# Editing a minibinder against a terminase gpP-related protein

The target is a terminase gpP N-terminus-related DNA-binding protein from Actinomycetes.

Target sequence: MNVSYSREQRREALKVYRRTGSVTKTILLLGYPGRWTLHKWIREAGKPVSKPKRAQRLTHYPFKTKLSAVEMFSKGARPGQIASQLGLRSPMSVYSWVERYRQEGEWGLMSRKERG

Starting binder sequence: SELMRMLRNAIEHFAYVSRQYQRRLNGEADPADSEDDEDMSDEERLARMRRIMRRIFEEILELMRMIIRQRRRENNQ

Predicted starting complex, target first:
């Protein structure tokens, strides 16, 4: 897909997106751009373009915690339940670990240090 | 039924990930949680979320097929 869009086209698409709240509806209404192009424009137009690097520390979760999350997910536990029970800051990590486990098994759940 | 419960669960997982995907597109995403994702770009995160959503959607479709097949067997007694 090598179609070039003007600044005015991008601006109009973002305006329509703000009204509809939906990428799909926006494309249906305007007939452009492609879905991934609109996602890109939305991201670029979102929060401030440059952010200072945050000093916030990411959480290191042990391998056993990640494995437990994957096991709970396989038994149908909801993401909020898993996060609460295992002390996760975000339930989204569970879905990431499930995907890694599917691709690489237990190896996908090991940190760089644990592989080592 | 067990299949219907599994289907409801899958739909809920899809809805949750879809909401988080939309929030990240809008610049409203929560801060990163795990060090495993420390150097991942936003593009890579979005791509991973799309893969997760596609896998869940495929599971939903399979569960629907299984439910339809089960009903057809029950009707053919």
């Amino acid at each position: 897909m090598n179609v070039s869009y003007s600044r005015e086209q991008r601006r109009e698409a973002l305006k329509v997106y703000r009204r509809t709240g939906s990428v799909t509806k926006t494309i249906l209404l305007l007939g452009y751009p492609g879905r991934w192009t609109l996602h890109k424009w939305i991201r670029e137009a979102g929060k401030p373009v440059s952010k200072p690097k945050r000093a916030q520390r990411l959480t290191h979760y042990p391998f056993k915690t990640k494995l437990s999350a994957v096991e709970m997910f396989s038994k149908g536990a909801r993401p909020g339940q898993i996060a609460s029970q295992l002390g996760l800051r975000s339930p989204m990590s569970v879905y990431s670990w499930v995907e890694r486990y599917r691709q690489e098994g237990e190896w996908g759940l090991m940190s760089r240090k644990e592989r080592g | 039924s067990e299949l219907m419960r599994m289907l409801r669960n899958a739909i809920e997982h899809f809805a949750y990930v879809s909401r988080q995907y939309q929030r990240r597109l809008n610049g409203e995403a929560d801060p990163a949680d795990s060090e495993d994702d420390e150097d991942m770009s936003d593009e890579e995160r979005l791509a991973r979320m799309r893969r997760i959503m596609r896998r869940i959607f495929e599971e939903i479709l399979e569960l629907m097929r299984m439910i339809i097949r089960q009903r057809r067997r029950e009707n053919n007694q």

All structures and binding effects described here are computed predictions that only experiments could confirm.

1. What happens when Tyr16Met and Ile56Met are made together? The mutant is predicted to bind worse than its parent, the starting design. Tyr16, in the binder's first helix, lies against the target's Pro91, Met92 and Tyr95, and Ile56, in the second helix, also meets Tyr95. Flexible methionines may fit this patch less snugly than a ring and a branched side chain, but the mutant cannot be placed reliably and neither edit is isolated.

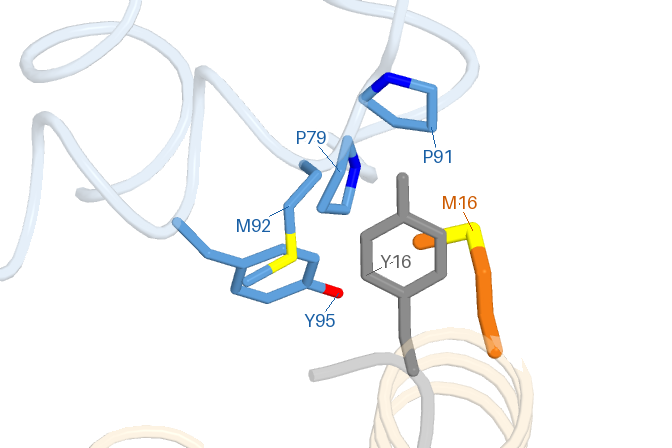
Tyr16Met near the target's Pro91, Met92 and Tyr95, with the old side chain gray, the new one orange and target residues blue. Only one of the repeated predictions is pictured each time, with dashes for its possible hydrogen bonds; some don't hold up in repeat predictions, and the text doesn't count them.

2. How does the pair Asp33Gln and Ile52Met fare? It is expected to reduce affinity. Asp33, in the loop between the binder's helices, pairs its backbone with the target's Thr59 and hydrogen-bonds to Tyr61 and Ser93. Ile52, in the second helix, rests on the target's Tyr95 and Glu99. A longer, neutral glutamine could upset those hydrogen bonds, though with the mutant's position uncertain, either edit could be responsible.

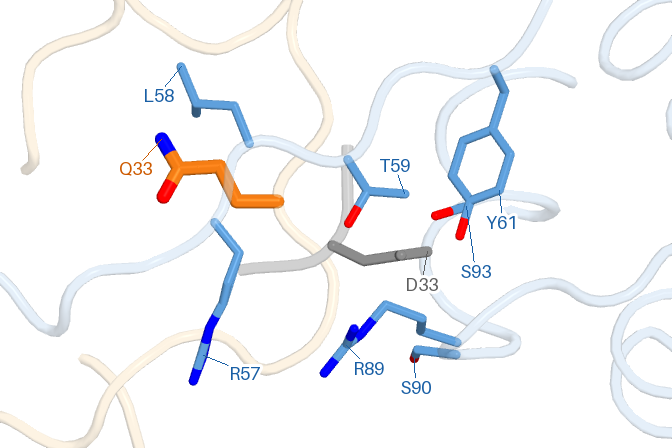
Asp33Gln beside the target's Thr59, Tyr61, Ser90 and Ser93.

3. What about Val17Ala with Arg51Lys? This mutant is a much poorer predicted binder. Val17, in the first helix, contacts the target's Met92 and Tyr95, while Arg51, in the second, only grazes Glu99. Alanine offers less hydrophobic surface and lysine keeps the positive charge, so the valine is the likelier loss. That remains an inference, since the edits come together and yield no dependable model of the complex.

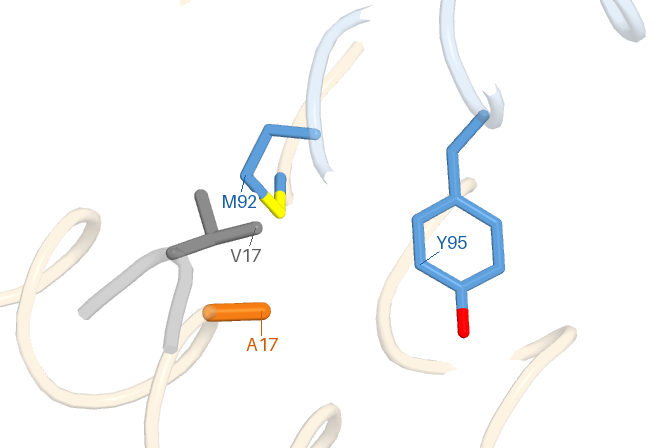
Val17Ala next to the target's Met92 and Tyr95.

4. Does Arg50Tyr make a difference? Predicted binding is essentially unchanged. Arg50, in the second helix, has no lasting contact with the target, and tyrosine merely brushes the target's Arg43. Elsewhere, binder Asn9 meets target Gly76 and binder Asp36 hydrogen-bonds to target Trp97, without apparent benefit. Position 50 seems peripheral, and the parent stays.

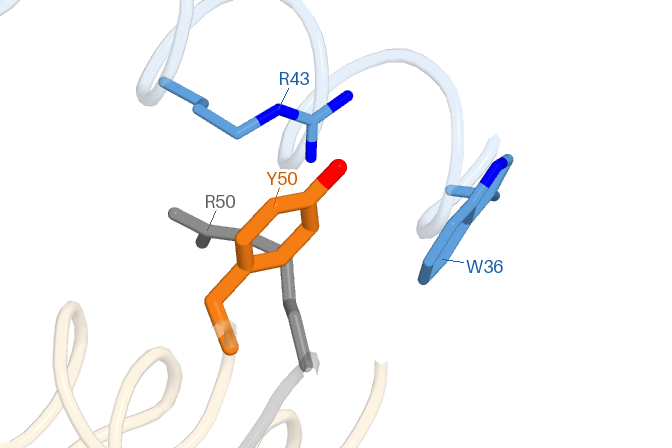
Arg50Tyr with the target's Trp36 and Arg43.

5. What follows from Asp36Thr and Asp42Leu? Together they are predicted to diminish binding. Asp36 in the loop forms a salt bridge with the target's Lys66, and Asp42 in the second helix forms one with its Arg43. Neither neutral replacement can supply such a charge pair, which plausibly costs the design. The mutant has no trustworthy placement, however, and the two losses cannot be separated.

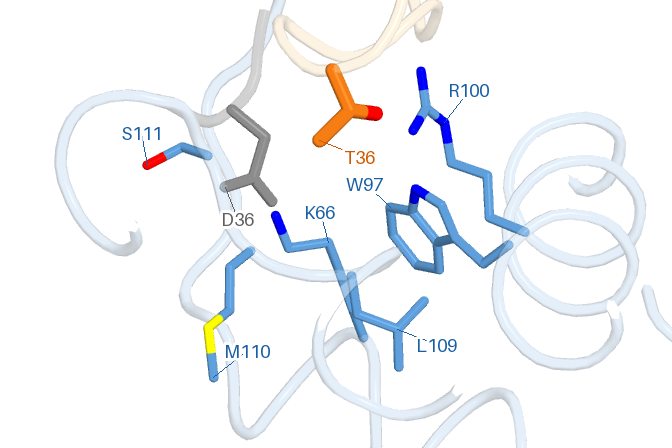
Asp36Thr near the target's Lys66, Trp97 and Arg100.

6. What do two phenylalanines, Leu25Phe and Met49Phe, do? The mutant is predicted to bind worse. Leu25, in the first helix, touches the target's His39, and Met49, in the second, touches its Met92. Both sites stay hydrophobic, but rigid rings may be harder to accommodate. The modelled complex is too uncertain to show whether either ring causes crowding, and the starting design remains the parent.

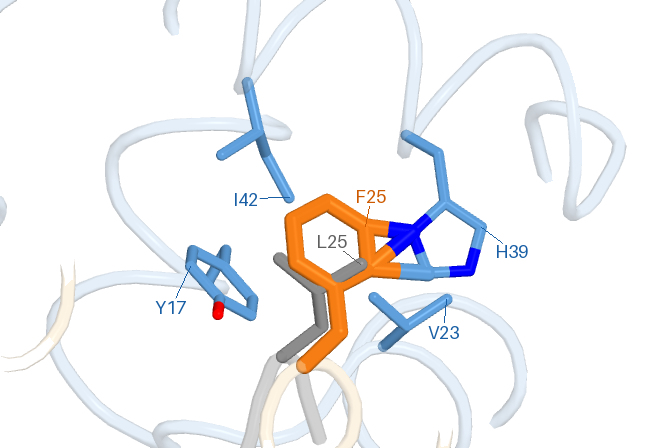
Leu25Phe among the target's Tyr17, Val23, His39 and Ile42.

7. How do the loop edits Ala32Leu and Asp37Glu turn out? They are expected to enhance affinity greatly. Ala32 only skims the target's Leu58, and leucine lightly touches both Leu58 and Arg89. Asp37 has a salt bridge to the target's Arg100, which glutamate gives up for a faint contact with Ser96. These local changes hardly explain the gain. The binder also shifts, however, so that its Asp33 hydrogen-bonds to the backbone of target Arg89 and its Glu35 settles against target Thr59. Better seating of the loop may be the reason, though neither edit can be credited alone. Both enter the new parent.

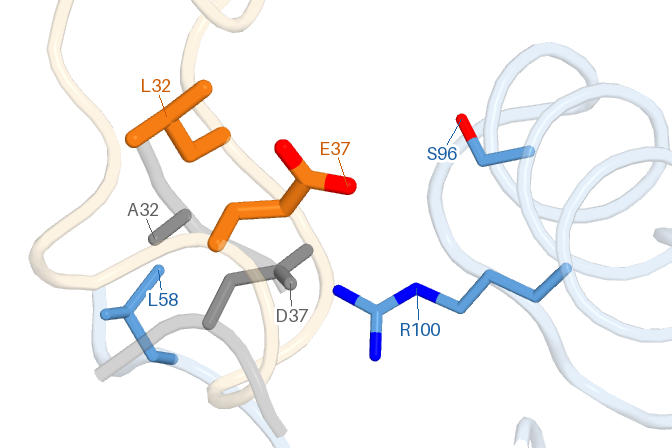
Ala32Leu and Asp37Glu with the target's Leu58, Ser96 and Arg100.

8. Do Asp39Ser and Asp42Gly matter? The pair is predicted to diminish binding. In this parent, neither Asp39 in the loop nor Asp42 in the second helix holds a steady contact with the target, and their replacements make none. Yet binder Glu35 loses its packing against target Thr59 and its hydrogen bond to His60. The effect may be indirect: glycine can loosen a helix, and the edits remove two negative charges near a basic target.

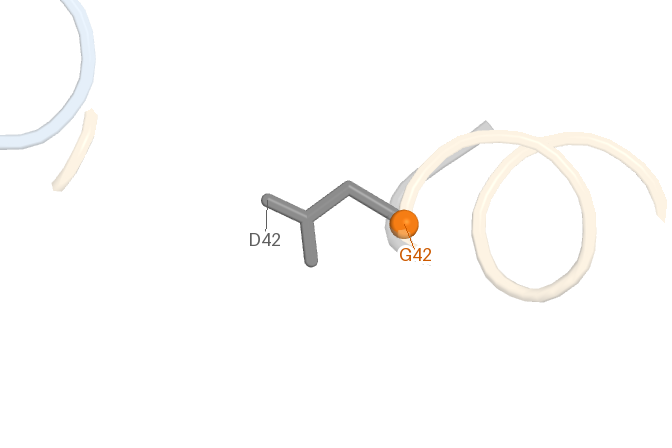
Asp42Gly, with the old binder overlaid on the new pose and no target residue near enough to draw.

9. What comes of Glu38Trp? The mutant is predicted to bind far worse. Glu38, in the loop, lies against the target's Leu58, whereas the larger tryptophan scarcely reaches it. The binder moves, and although its Asp36 gains a salt bridge to target Arg100, Asp33 loses hold of target Tyr61 and Glu35 slips off target Thr59. The bulky ring appears to unseat the loop.

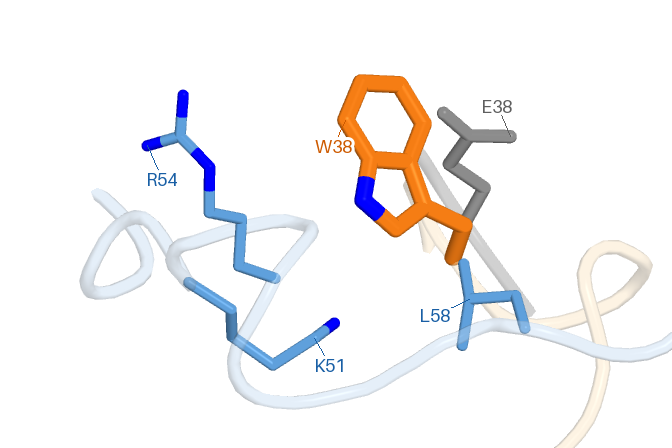
Glu38Trp near the target's Lys51, Arg54 and Leu58.

10. And Glu35Tyr, nearby in the loop? It is expected to reduce affinity. Glu35 pairs its backbone with the target's Thr59, rests against Thr59 and His60, and hydrogen-bonds to His60. Tyrosine keeps only a glancing contact with Thr59. As the binder shifts, its Glu37 picks up target His60 and Lys66, but Asp33 loses its bonds to Thr59 and Tyr61. The two loop anchors seem to depend on each other.

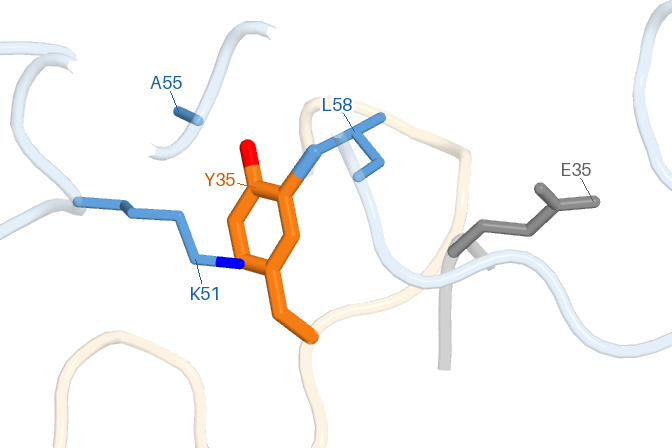
Glu35Tyr with the target's Lys51, Ala55 and Leu58, the old binder overlaid on the new pose.

11. What is the effect of Glu59Asp in the binder's second helix? This edit is predicted to boost binding. Glutamate has no consistent partner, while aspartate, one carbon shorter, forms a salt bridge with the target's Arg102, presumably because its charge is better positioned. Binder Arg5 and Asn9 also gain hydrogen bonds to the target backbone around Lys75 and Gly76, though the Asp33 bond to target Ser93 and the Ile52 contact with target Glu99 lapse. The mutant becomes the parent.

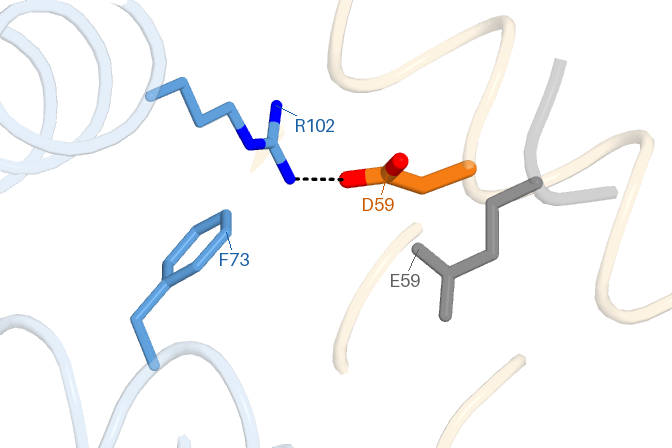
Glu59Asp beside the target's Phe73 and Arg102.

12. How does Asp59Leu compare at the same site? It is a far poorer predicted binder. Leucine cannot form the salt bridge to the target's Arg102 and finds no other partner. Distant contacts also go, including binder Arg5 with target Gly76 and binder Asn9 with target Arg78. Taken with the glutamate result, this suggests that the site needs both negative charge and the right reach.

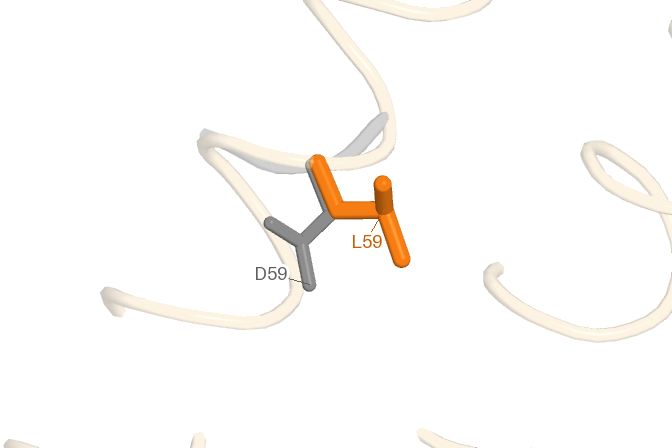
Asp59Leu, with the old binder superimposed on the new pose and no target residue close enough to show.

13. What does Ile56Trp do in the second helix? The mutant is predicted to bind worse. Isoleucine sits against the target's Tyr95, but tryptophan lies against Phe73 instead, and the binder shifts. Its Ile52 regains target Glu99, while Arg5 and Asn9 lose their hydrogen bonds to the target backbone. A compact side chain may suit this spot best, which would also fit the earlier double mutant containing Ile56Met.

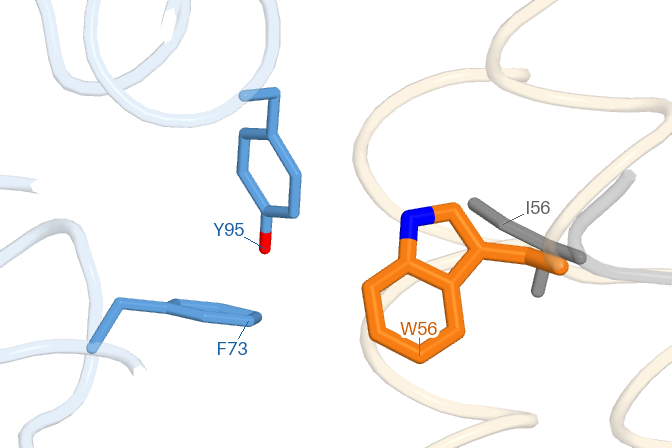
Ile56Trp with the target's Phe73 and Tyr95, the old binder overlaid on the new pose.

14. How does the loop respond to Glu37Leu? The edit is expected to reduce affinity sharply. Glu37 only brushes the target's Ser93 and Ser96, and leucine makes an equally slight contact with Leu58. The binder repositions, however, and its Asp33 loses the bonds to target Thr59 and Tyr61, even as Asn9 gains one to target Arg78. An acidic residue here may help arrange the loop despite touching little itself.

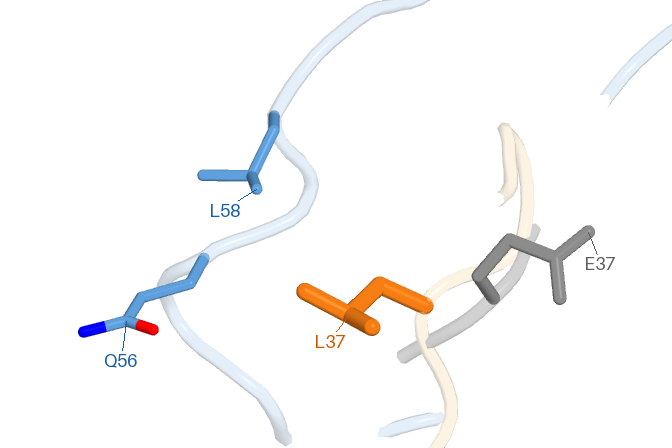
Glu37Leu near the target's Gln56 and Leu58, the old binder superimposed on the new pose.

15. What about Glu38Asp, which keeps the charge? This mutant is predicted to bind much worse. Both side chains rest against the target's Leu58 from the loop. Binder Arg5 loses its bond to target Gly76 and Asn9 leaves target Arg78, but the contacts do not really explain so large a drop. Since both tryptophan and aspartate fare badly, glutamate's length and charge may matter together.

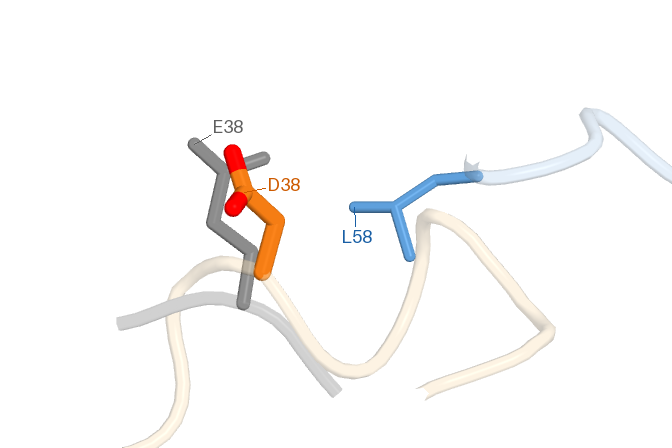
Glu38Asp next to the target's Leu58.

16. What happens with the opposite swap, Asp33Glu? It is predicted to diminish binding. In this parent, Asp33 ties the loop to the target's Thr59, Tyr61 and Arg89 through hydrogen bonds and an Arg89 salt bridge. Glutamate makes none of these and simply leans on Ser90. The binder shifts, and its Arg5 and Asn9 lose their bonds to the target backbone. The extra carbon probably overshoots a tight polar site, as glutamine may have done earlier.

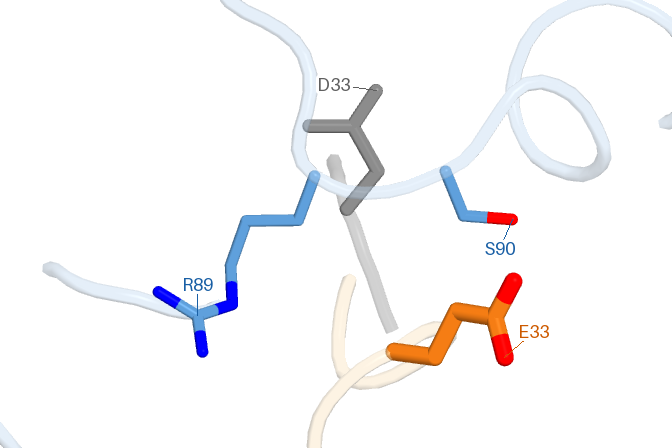
Asp33Glu with the target's Arg89 and Ser90, the old binder overlaid on the new pose.

17. How does His13Asp fare in the first helix? The mutant is a better predicted binder. His13 contacts the target's Phe73, Pro79 and Tyr95, and hydrogen-bonds to Tyr95 and the Ala77 backbone. Aspartate gives up Pro79 and Ala77, keeps the rest and adds a salt bridge to Arg78, the likely source of the gain. Binder Asn9 now bonds to Arg78 too, while it and Arg5 release the target backbone around Gly76. Binder Asp33 and Ile52 recover target Ser93 and Glu99, respectively. The edit is kept.

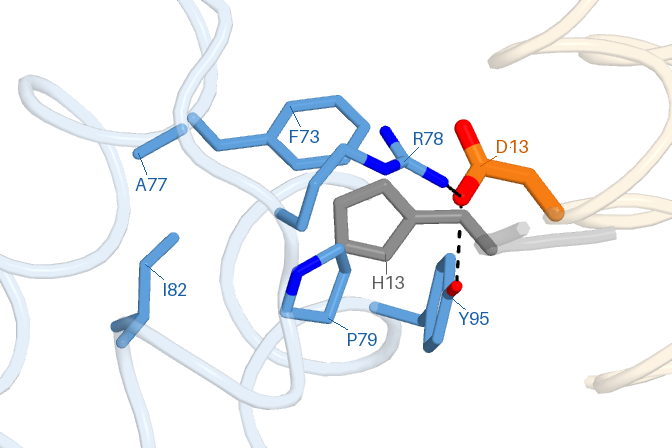
His13Asp among the target's Phe73, Ala77, Arg78, Pro79 and Tyr95.

The best design overall carries His13Asp, Ala32Leu, Asp37Glu and Glu59Asp. It is predicted to bind far better than the starting design, with a confidently modelled interface.

Final binder sequence: SELMRMLRNAIEDFAYVSRQYQRRLNGEADPLDSEDEEDMSDEERLARMRRIMRRIFEDILELMRMIIRQRRRENNQ

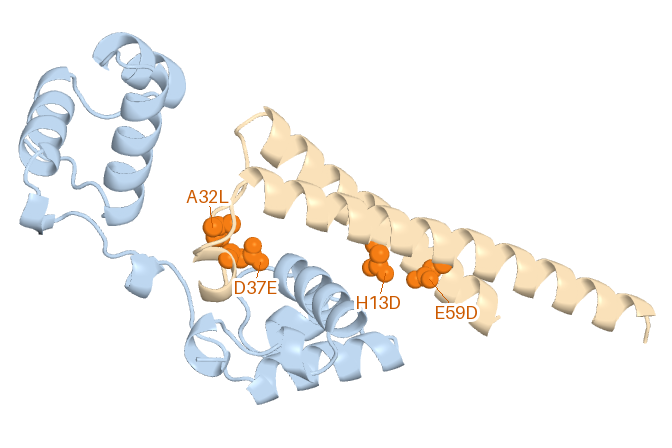
The final complex, with the target pale blue, the binder pale orange and the side chains that differ from the start as orange spheres.

For this target, the predictions favor a hydrophobic center flanked by carefully placed acids. Binder Tyr16, Val17, Met49 and Ile52 cover the patch around the target's Met92 and Tyr95, and are best retained along with Ile56, although most were changed only in pairs. On either side, binder Glu12 and Asp13 pair with target Arg78, and binder Asp59 pairs with target Arg102. Binder Arg51 and Arg55 supply the opposite charge for target Glu99.

In the loop, the predictions favor Asp33 and Glu35 for gripping the target from Thr59 to Tyr61, Asp36 for target Lys66 and Glu38 against target Leu58. Leu32 and Glu37 are favored as a pair, despite making little direct contact. They disfavor large aromatics at binder positions 35, 38 and 56, and leucine in place of the acids at 37 and 59. Nor are the two acids interchangeable: aspartate is preferred at 33 and 59, and glutamate at 38.